Client: The target is an aldo/keto reductase from Micromonosporaceae: MIAEGKVRYFGLSEAGPDTIRRAHAVHPVSVLQTEYSIFERAVEDEVLPVLRKLGIGFVAYSPLGRGFLTSEVKPAAEYPENDMRRHDERWQPGNYDTNAAAIRELTALAEGKGIKVTQLALAWLLAQGPDIVPIPGTRSPQRLAENLAAARVDLTPDDLDRIRQILPDGAAGARYNAAMLPAWQ

The starting design is a 70-residue minibinder: SDSRERLVEELERLQERFLAAVAEVFREFRRNPGGGPSKDRREEALATIMLARNEMFEVVEEAFRELDRQ

Computed backbone of the complex, before any changes:
Amino acid sequence: MIAEGKVRYFGLSEAGPDTIRRAHAVHPVSVLQTEYSIFERAVEDEVLPVLRKLGIGFVAYSPLGRGFLTSEVKPAAEYPENDMRRHDERWQPGNYDTNAAAIRELTALAEGKGIKVTQLALAWLLAQGPDIVPIPGTRSPQRLAENLAAARVDLTPDDLDRIRQILPDGAAGARYNAAMLPAWQ
Amino acid sequence: SDSRERLVEELERLQERFLAAVAEVFREFRRNPGGGPSKDRREEALATIMLARNEMFEVVEEAFRELDRQ
């Protein structure tokens, strides 16, 4: 990997804590890219602590909760049959209602700060530590500039406490339902 | 073919550049221990990562369009 006198960086995607430790022991891991947002919190339990002990950076993908952390969401039944959200547990009746109520509260918080809820979601990730950077996807120059402005948002301890009160453990509903997982896993 | 091989090589170079940029972002944060990154550093980090992703996505899309034409 470094035999030619040039530096090669090593990255992982969606690795669990044991895989991270084993890979890092073979060659230092520079970055892990895994899903993380106000809605998706699984990495907080074991993954982030391992990364911090090892000095590995984190890139948070789906930072807007697969689009739920926007002002444009609707229930699963209102999406086309082939849309992934049609079958996502977080968009199903019951879970959707709980999550939509949380989004209304987050939106109110964002409006009180003069920002969009999407910017609040990105700023929240940046506030989780200097080792975490979100990777929001857009090719729109206007949306790119909007997302970049989130880096300049100040979240106070009271703001972070309010977000925790609204979504202490993330979204209602599993990250993947049984229909989205291979039967043999 | 030769054009598919060139596209694969280009994607590998882009991935290597992406990883290098991300690694440098986090290395710079660790060098500046004065209570966390400035707003300028956070904005630069976010821009670097988003633009690198967009470059990779554009190359992948063009690769699929090229293969579909053949």

Where do they meet?

Consultant: The binder's first helix lies against target strands around Val31, Val59 and Val133, and loop residues Tyr9 and Pro130. Its second helix covers target Ile135, Pro136 and Leu148, with salt bridges to Arg139, Arg152 and Asp154. All structures and binding effects here are computed, and none has been checked by experiment.

Client: What happens with R42E and E43D?

Consultant: Predicted binding is much weaker. In the second helix, binder Arg42 hydrogen-bonds to the backbone of target Ala151, while binder Glu43 pairs with target Arg152. The candidate has no reliable pose, and either the charge reversal or the shortened acid could be responsible.

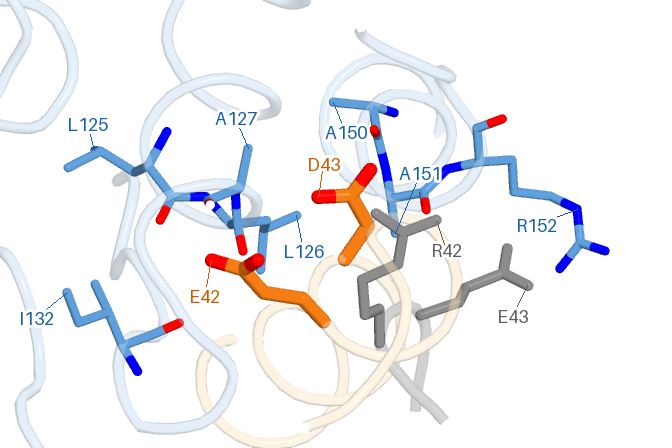
R42E and E43D are overlaid on the earlier pose near target Ala151 and Arg152, with old side chains gray, new ones orange and target residues blue. These views use one predicted model apiece and draw its polar contacts as dashes; a bond that most other predictions lack is treated as absent in the text.

Client: And F29R, in the first helix?

Consultant: It is predicted to weaken binding. Binder Phe29 rests against target Pro130. Arginine keeps that contact and adds a backbone hydrogen bond there, which apparently does not repay the loss of the aromatic ring.

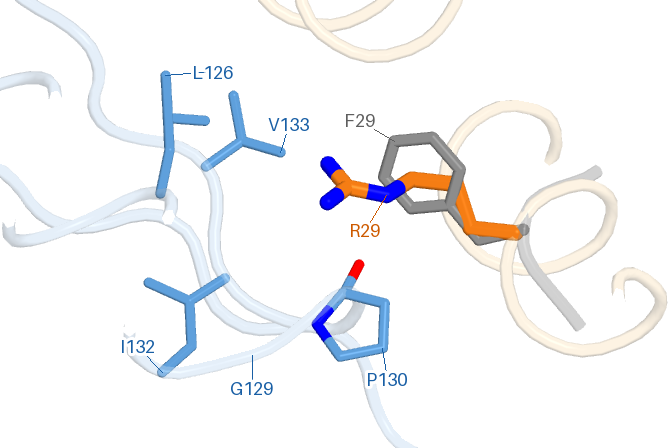
F29R is shown beside target Leu126, Pro130 and Val133.

Client: What does E16Q do?

Consultant: The prediction is essentially unchanged. Binder Glu16, in the first helix, only grazes target Val7 and Arg8. Glutamine hydrogen-bonds to the backbone of target Tyr9, and contacts shift around binder Arg42 and Glu43, without a net gain.

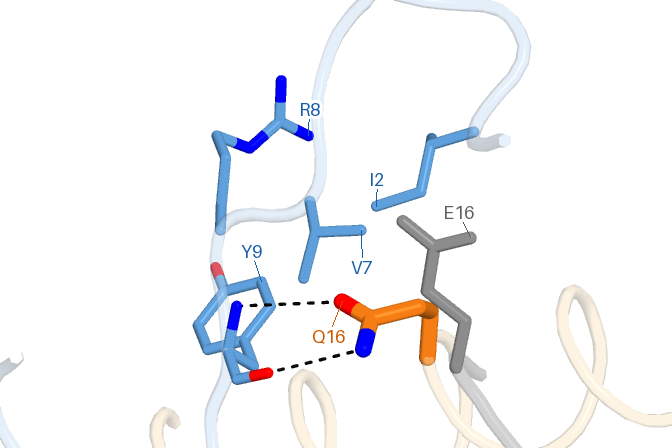
E16Q is shown with target Val7, Arg8 and Tyr9.

Client: How about E58K?

Consultant: Predicted binding stays about the same. Neither side chain at this second-helix position holds a lasting target contact, which probably explains why reversing the charge matters so little.

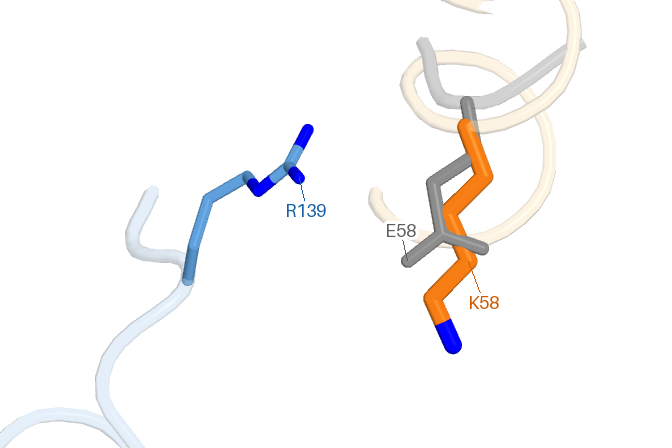
E58K is shown with target Arg139.

Client: Suppose V22D is paired with F57L?

Consultant: That candidate comes out far behind in the prediction, with no trustworthy pose. Binder Val22, in the first helix, sits against target Val31, whereas Phe57, in the second, just brushes target Arg139. Burying a charge against valine is the likelier problem, though the substitutions are not separated.

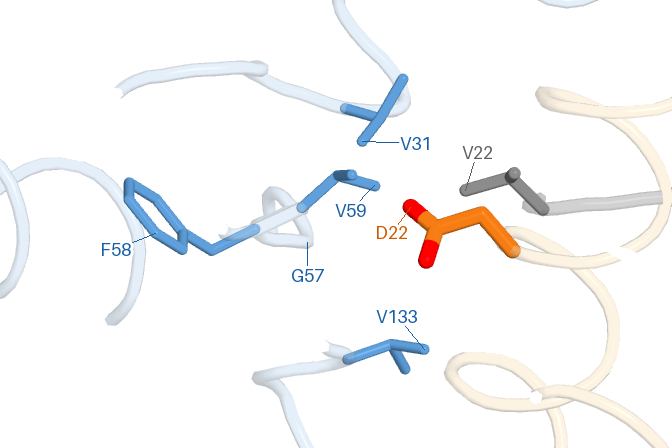
V22D is shown among target Val31, Val59 and Val133.

Client: What about E43D alone?

Consultant: It is expected to reduce affinity sharply, and again no dependable pose emerges. Binder Glu43 lies against target Ala151 and pairs with Arg152. Aspartate keeps the charge but is one carbon shorter and less favorable in helices, so reach or helix stability may matter. This substitution could suffice to explain the earlier pair's result, leaving R42E's effect unknown.

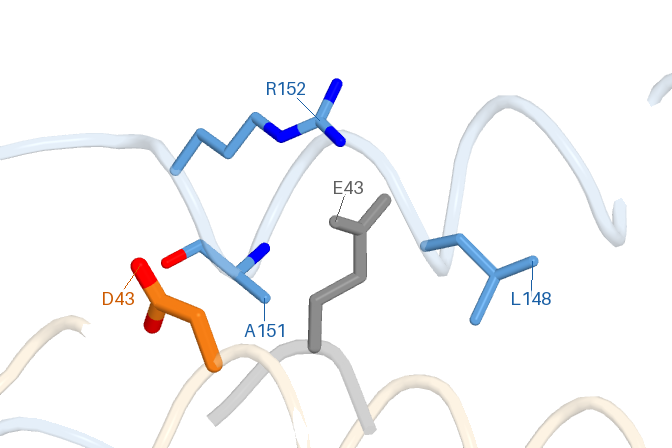
E43D is shown with target Leu148, Ala151 and Arg152.

Client: How do K39F and E58D fare?

Consultant: They come out level in the prediction. In the second helix, Phe39 gives up lysine's salt bridge to target Asp154 but lies against it and Arg152. Binder Asp58 gains a bridge to target Arg139, while binder Arg42 loses its backbone hydrogen bond. Gains and losses may cancel.

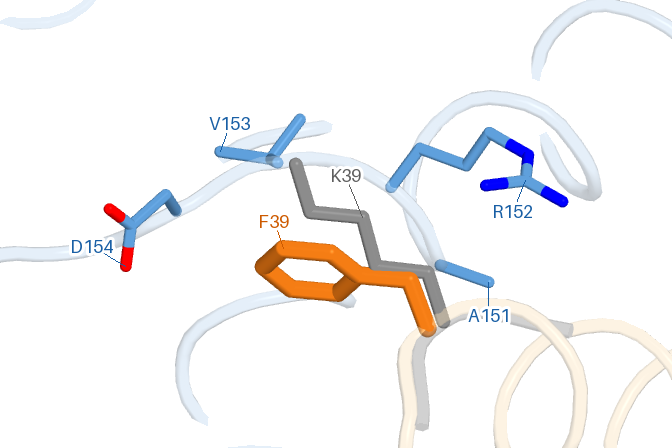
K39F is shown beside target Arg152 and Asp154.

Client: And E16Y, A45W and F57K together?

Consultant: The modelled interaction gets weaker, and the pose is uncertain. The original residues only skim the target: Glu16 at Val7 and Arg8, Ala45 at Val133, and Phe57 at Arg139. Tryptophan might crowd position 45 in the second helix, but no single cause can be assigned.

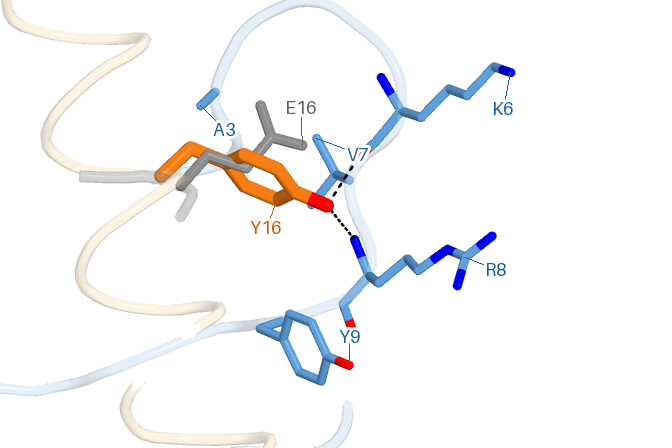
E16Y is shown near target Val7, Arg8 and Tyr9.

Client: What does F57W give?

Consultant: There is no appreciable change in predicted binding. The larger ring settles against target Arg139, which phenylalanine hardly reaches, but that contact seems to be worth little.

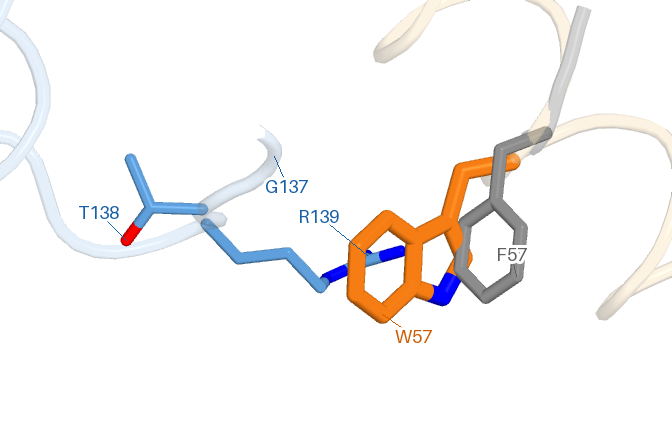
F57W is shown with target Thr138 and Arg139.

Client: What about F18W, V25T and F26I, all in the first helix?

Consultant: Together they are predicted to strengthen binding, and this becomes the working design. Position 18 moves from target Ile135 to Val59, and position 25 loses its faint contact with Val133. Ile26 keeps target Gly57, Asp131 and Val133 but releases Phe58, Val59 and Ile132. Elsewhere, binder Arg30 reaches target Pro130, and binder Glu58 pairs with Arg139. A larger residue at 18 may complement a smaller one at 26, though none can be credited individually.

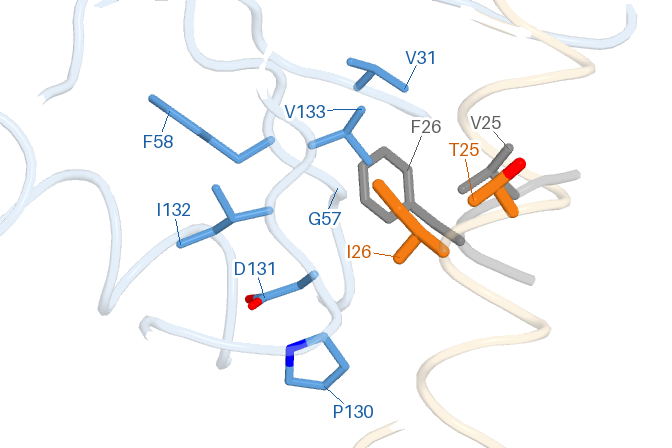
F26I and V25T are shown near target Gly57, Asp131 and Val133.

Client: And I26Y on that design?

Consultant: Predicted binding is far weaker, with no convincing pose. Binder Ile26 nestles against target Gly57, Asp131 and Val133. Phenylalanine fits here in the starting design, so a ring alone is an incomplete explanation. The hydroxyl may be hard to bury, or Trp18 may leave less room.

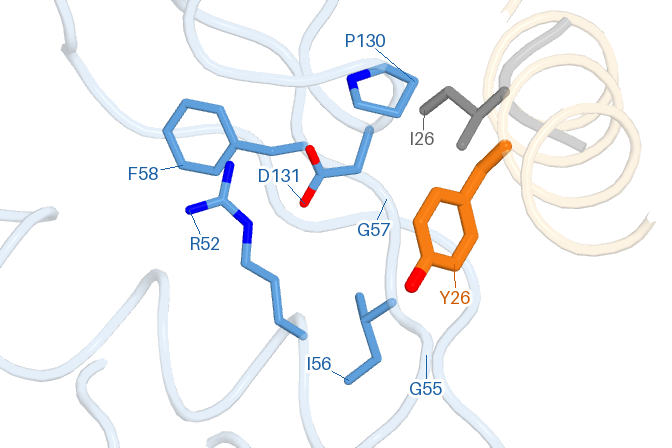
I26Y is shown with target Gly57, Phe58 and Asp131.

Client: What does E16Y do by itself?

Consultant: It leaves predicted affinity about where it is. Glutamate scarcely meets target Lys6 and Arg8, while tyrosine lies against Tyr9 and hydrogen-bonds to the backbones of Val7 and Tyr9. Binder Phe57 gains contact with target Arg139, but Glu58 loses its bridge there, perhaps offsetting the additions.

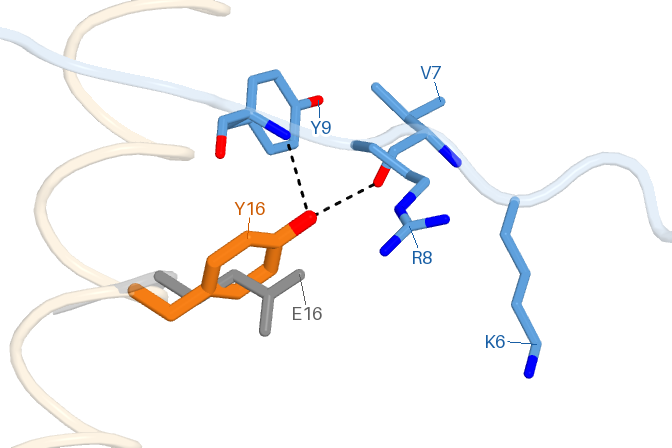
E16Y is shown beside target Lys6, Val7, Arg8 and Tyr9.

Client: How does K39W compare?

Consultant: It comes out behind in the prediction. Tryptophan covers target Ala151 and Arg152 but forfeits the Asp154 salt bridge. Binder Arg30 also loses its hydrogen bond to target Gly55, and Glu58 its bridge to Arg139. The candidate with Phe39 holds level without the Asp154 bridge, so bulk and these wider shifts may matter as much as charge.

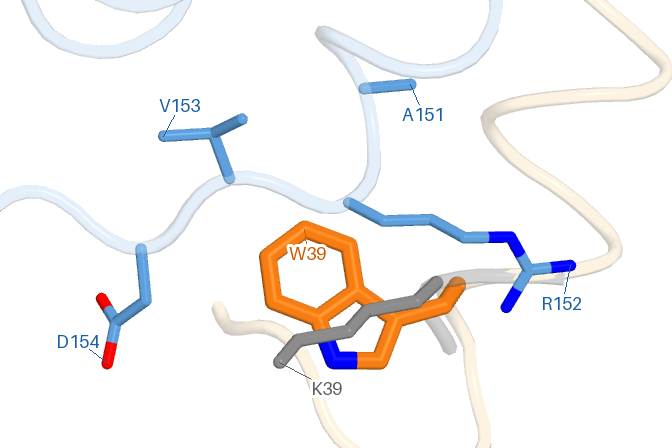
K39W is shown with target Ala151, Arg152 and Asp154.

Client: And E16Q in the current working design?

Consultant: Here it is expected to enhance affinity, and it is carried forward. In place of glutamate's glancing contacts, glutamine both hydrogen-bonds to the backbone of target Tyr9 and rests against that residue. Its amide can donate a hydrogen bond, which a carboxylate cannot. That bond also forms in the starting design without benefit, so the added packing may be the difference.

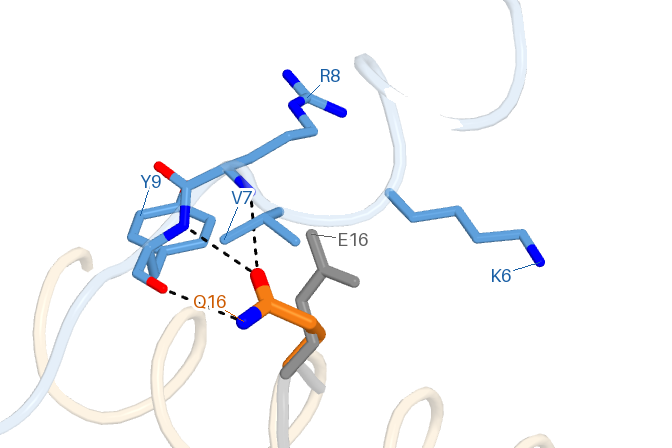
E16Q is shown near target Lys6, Arg8 and Tyr9.

Client: What happens with F29M?

Consultant: The modelled interaction gets weaker. Methionine retains target Pro130 and adds Val133, while contacts rearrange along both binder helices. They do not clearly explain the loss, although a flexible chain may sit against proline less well than a flat ring.

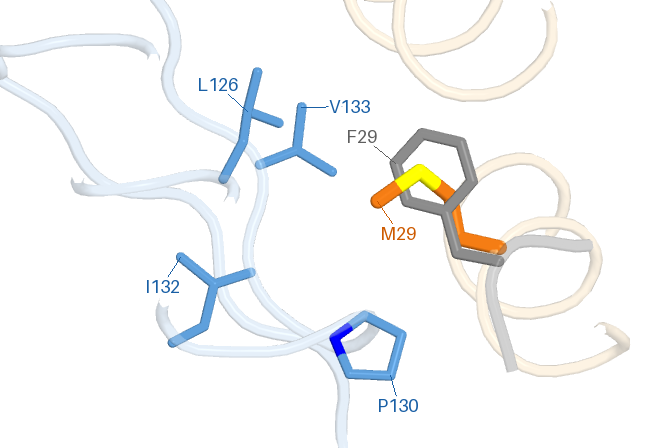
F29M is shown with target Leu126, Pro130 and Val133.

Client: And L19V with E61A?

Consultant: The pair is predicted to weaken binding. In the first helix, Val19 keeps leucine's partners, target Tyr9 and Val31, but neighboring Gln16 stops packing against Tyr9. In the second, Ala61 cannot make glutamate's salt bridge to target Arg139. Either loss could contribute.

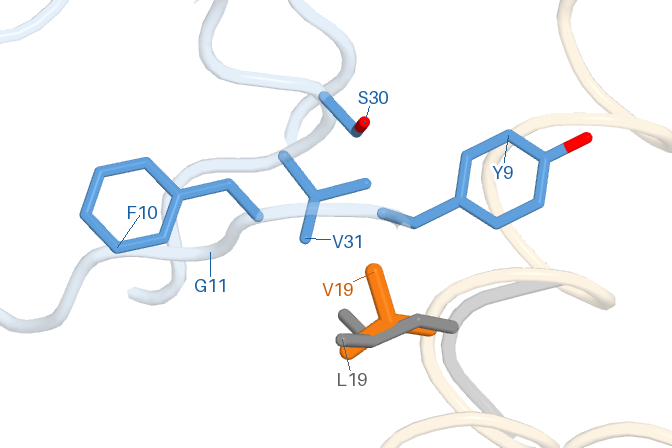
L19V is shown beside target Tyr9, Phe10 and Val31.

Client: What about I26K and R53L?

Consultant: Predicted binding drops steeply, and no reliable pose remains. Lysine puts a charge where Ile26 meets target Gly57 and Val133. In the second helix, leucine cannot reproduce Arg53's side-chain hydrogen bond to the backbone of target Ile135. Both are plausible costs, and their shares are unknown.

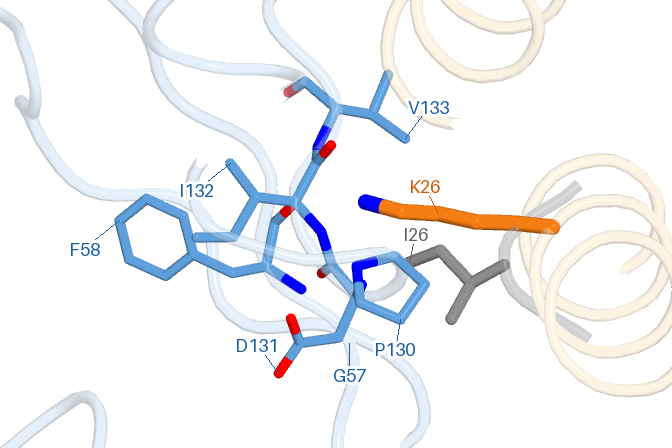
I26K is overlaid on the earlier pose near target Gly57, Asp131 and Val133.

Client: How does F29R do alongside M50W?

Consultant: This candidate comes out ahead in the prediction and becomes the working design. Where Phe29 simply rests on target Pro130, arginine also lies against Leu126 and hydrogen-bonds to the backbones of Leu126, Gly129, Pro130 and Ile132. In the second helix, Trp50 keeps methionine's contacts with target Pro136, Leu144 and Leu148, extends to Pro134, Ile135 and Asn147, and hydrogen-bonds to the Pro134 backbone. Its broad ring and NH group seem suited to this nonpolar patch with an accessible carbonyl. F29R alone falls behind on the starting design, but its surroundings and bonds differ here, so neither substitution earns sole credit.

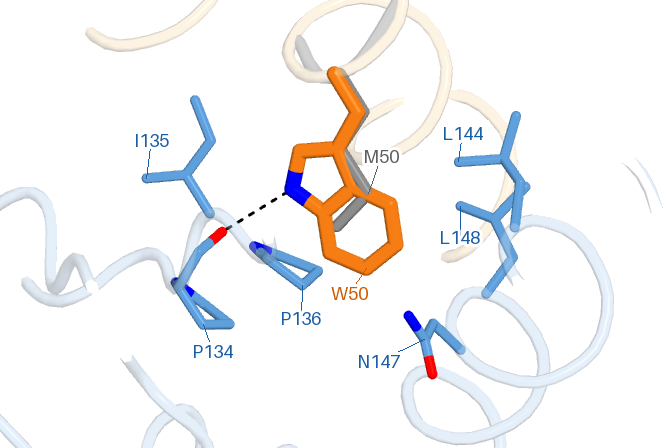
M50W is shown among target Pro134, Pro136, Leu144 and Leu148.

Client: Which design is best overall?

Consultant: The one carrying E16Q, F18W, V25T, F26I, F29R and M50W, with a confidently modelled interface and much stronger predicted binding than the start: SDSRERLVEELERLQQRWLAAVAETIRERRRNPGGGPSKDRREEALATIWLARNEMFEVVEEAFRELDRQ

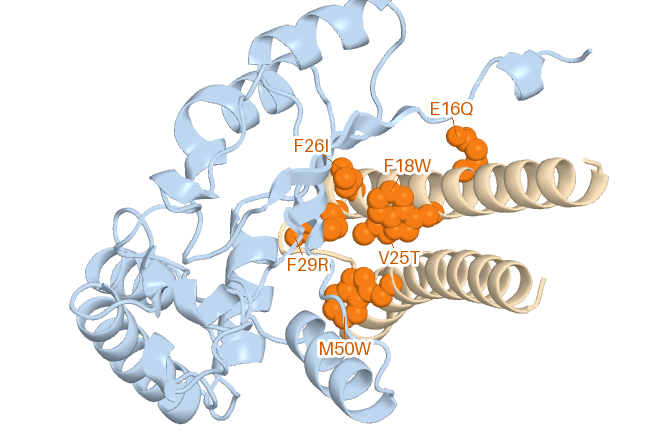
The final complex is shown with the target pale blue, the binder pale orange and the changed side chains as orange spheres.

Client: So what does this target want from a binder?

Consultant: The predictions favor a nonpolar center: binder Trp18, Leu19, Val22 and Ile26 over target Tyr9, Val31, Val59 and Val133, and Trp50 between Pro134 and Leu148. Around it, they favor hydrogen-bond donors, with Gln16 at the Tyr9 backbone, Arg29 at the Pro130 loop when accompanied by Trp50, and Arg53 near Gln33 and Ile135. Binder Glu43 should keep its full reach to target Arg152, and Lys39 and Glu61 are sensible to retain opposite Asp154 and Arg139.

They disfavor Asp43, Tyr26, Met29 and Trp39. Charges at 22 or 26 also look risky, though that evidence comes only from paired substitutions. Single changes at 57 and 58 make little predicted difference, and an added contact does not by itself mean stronger predicted binding.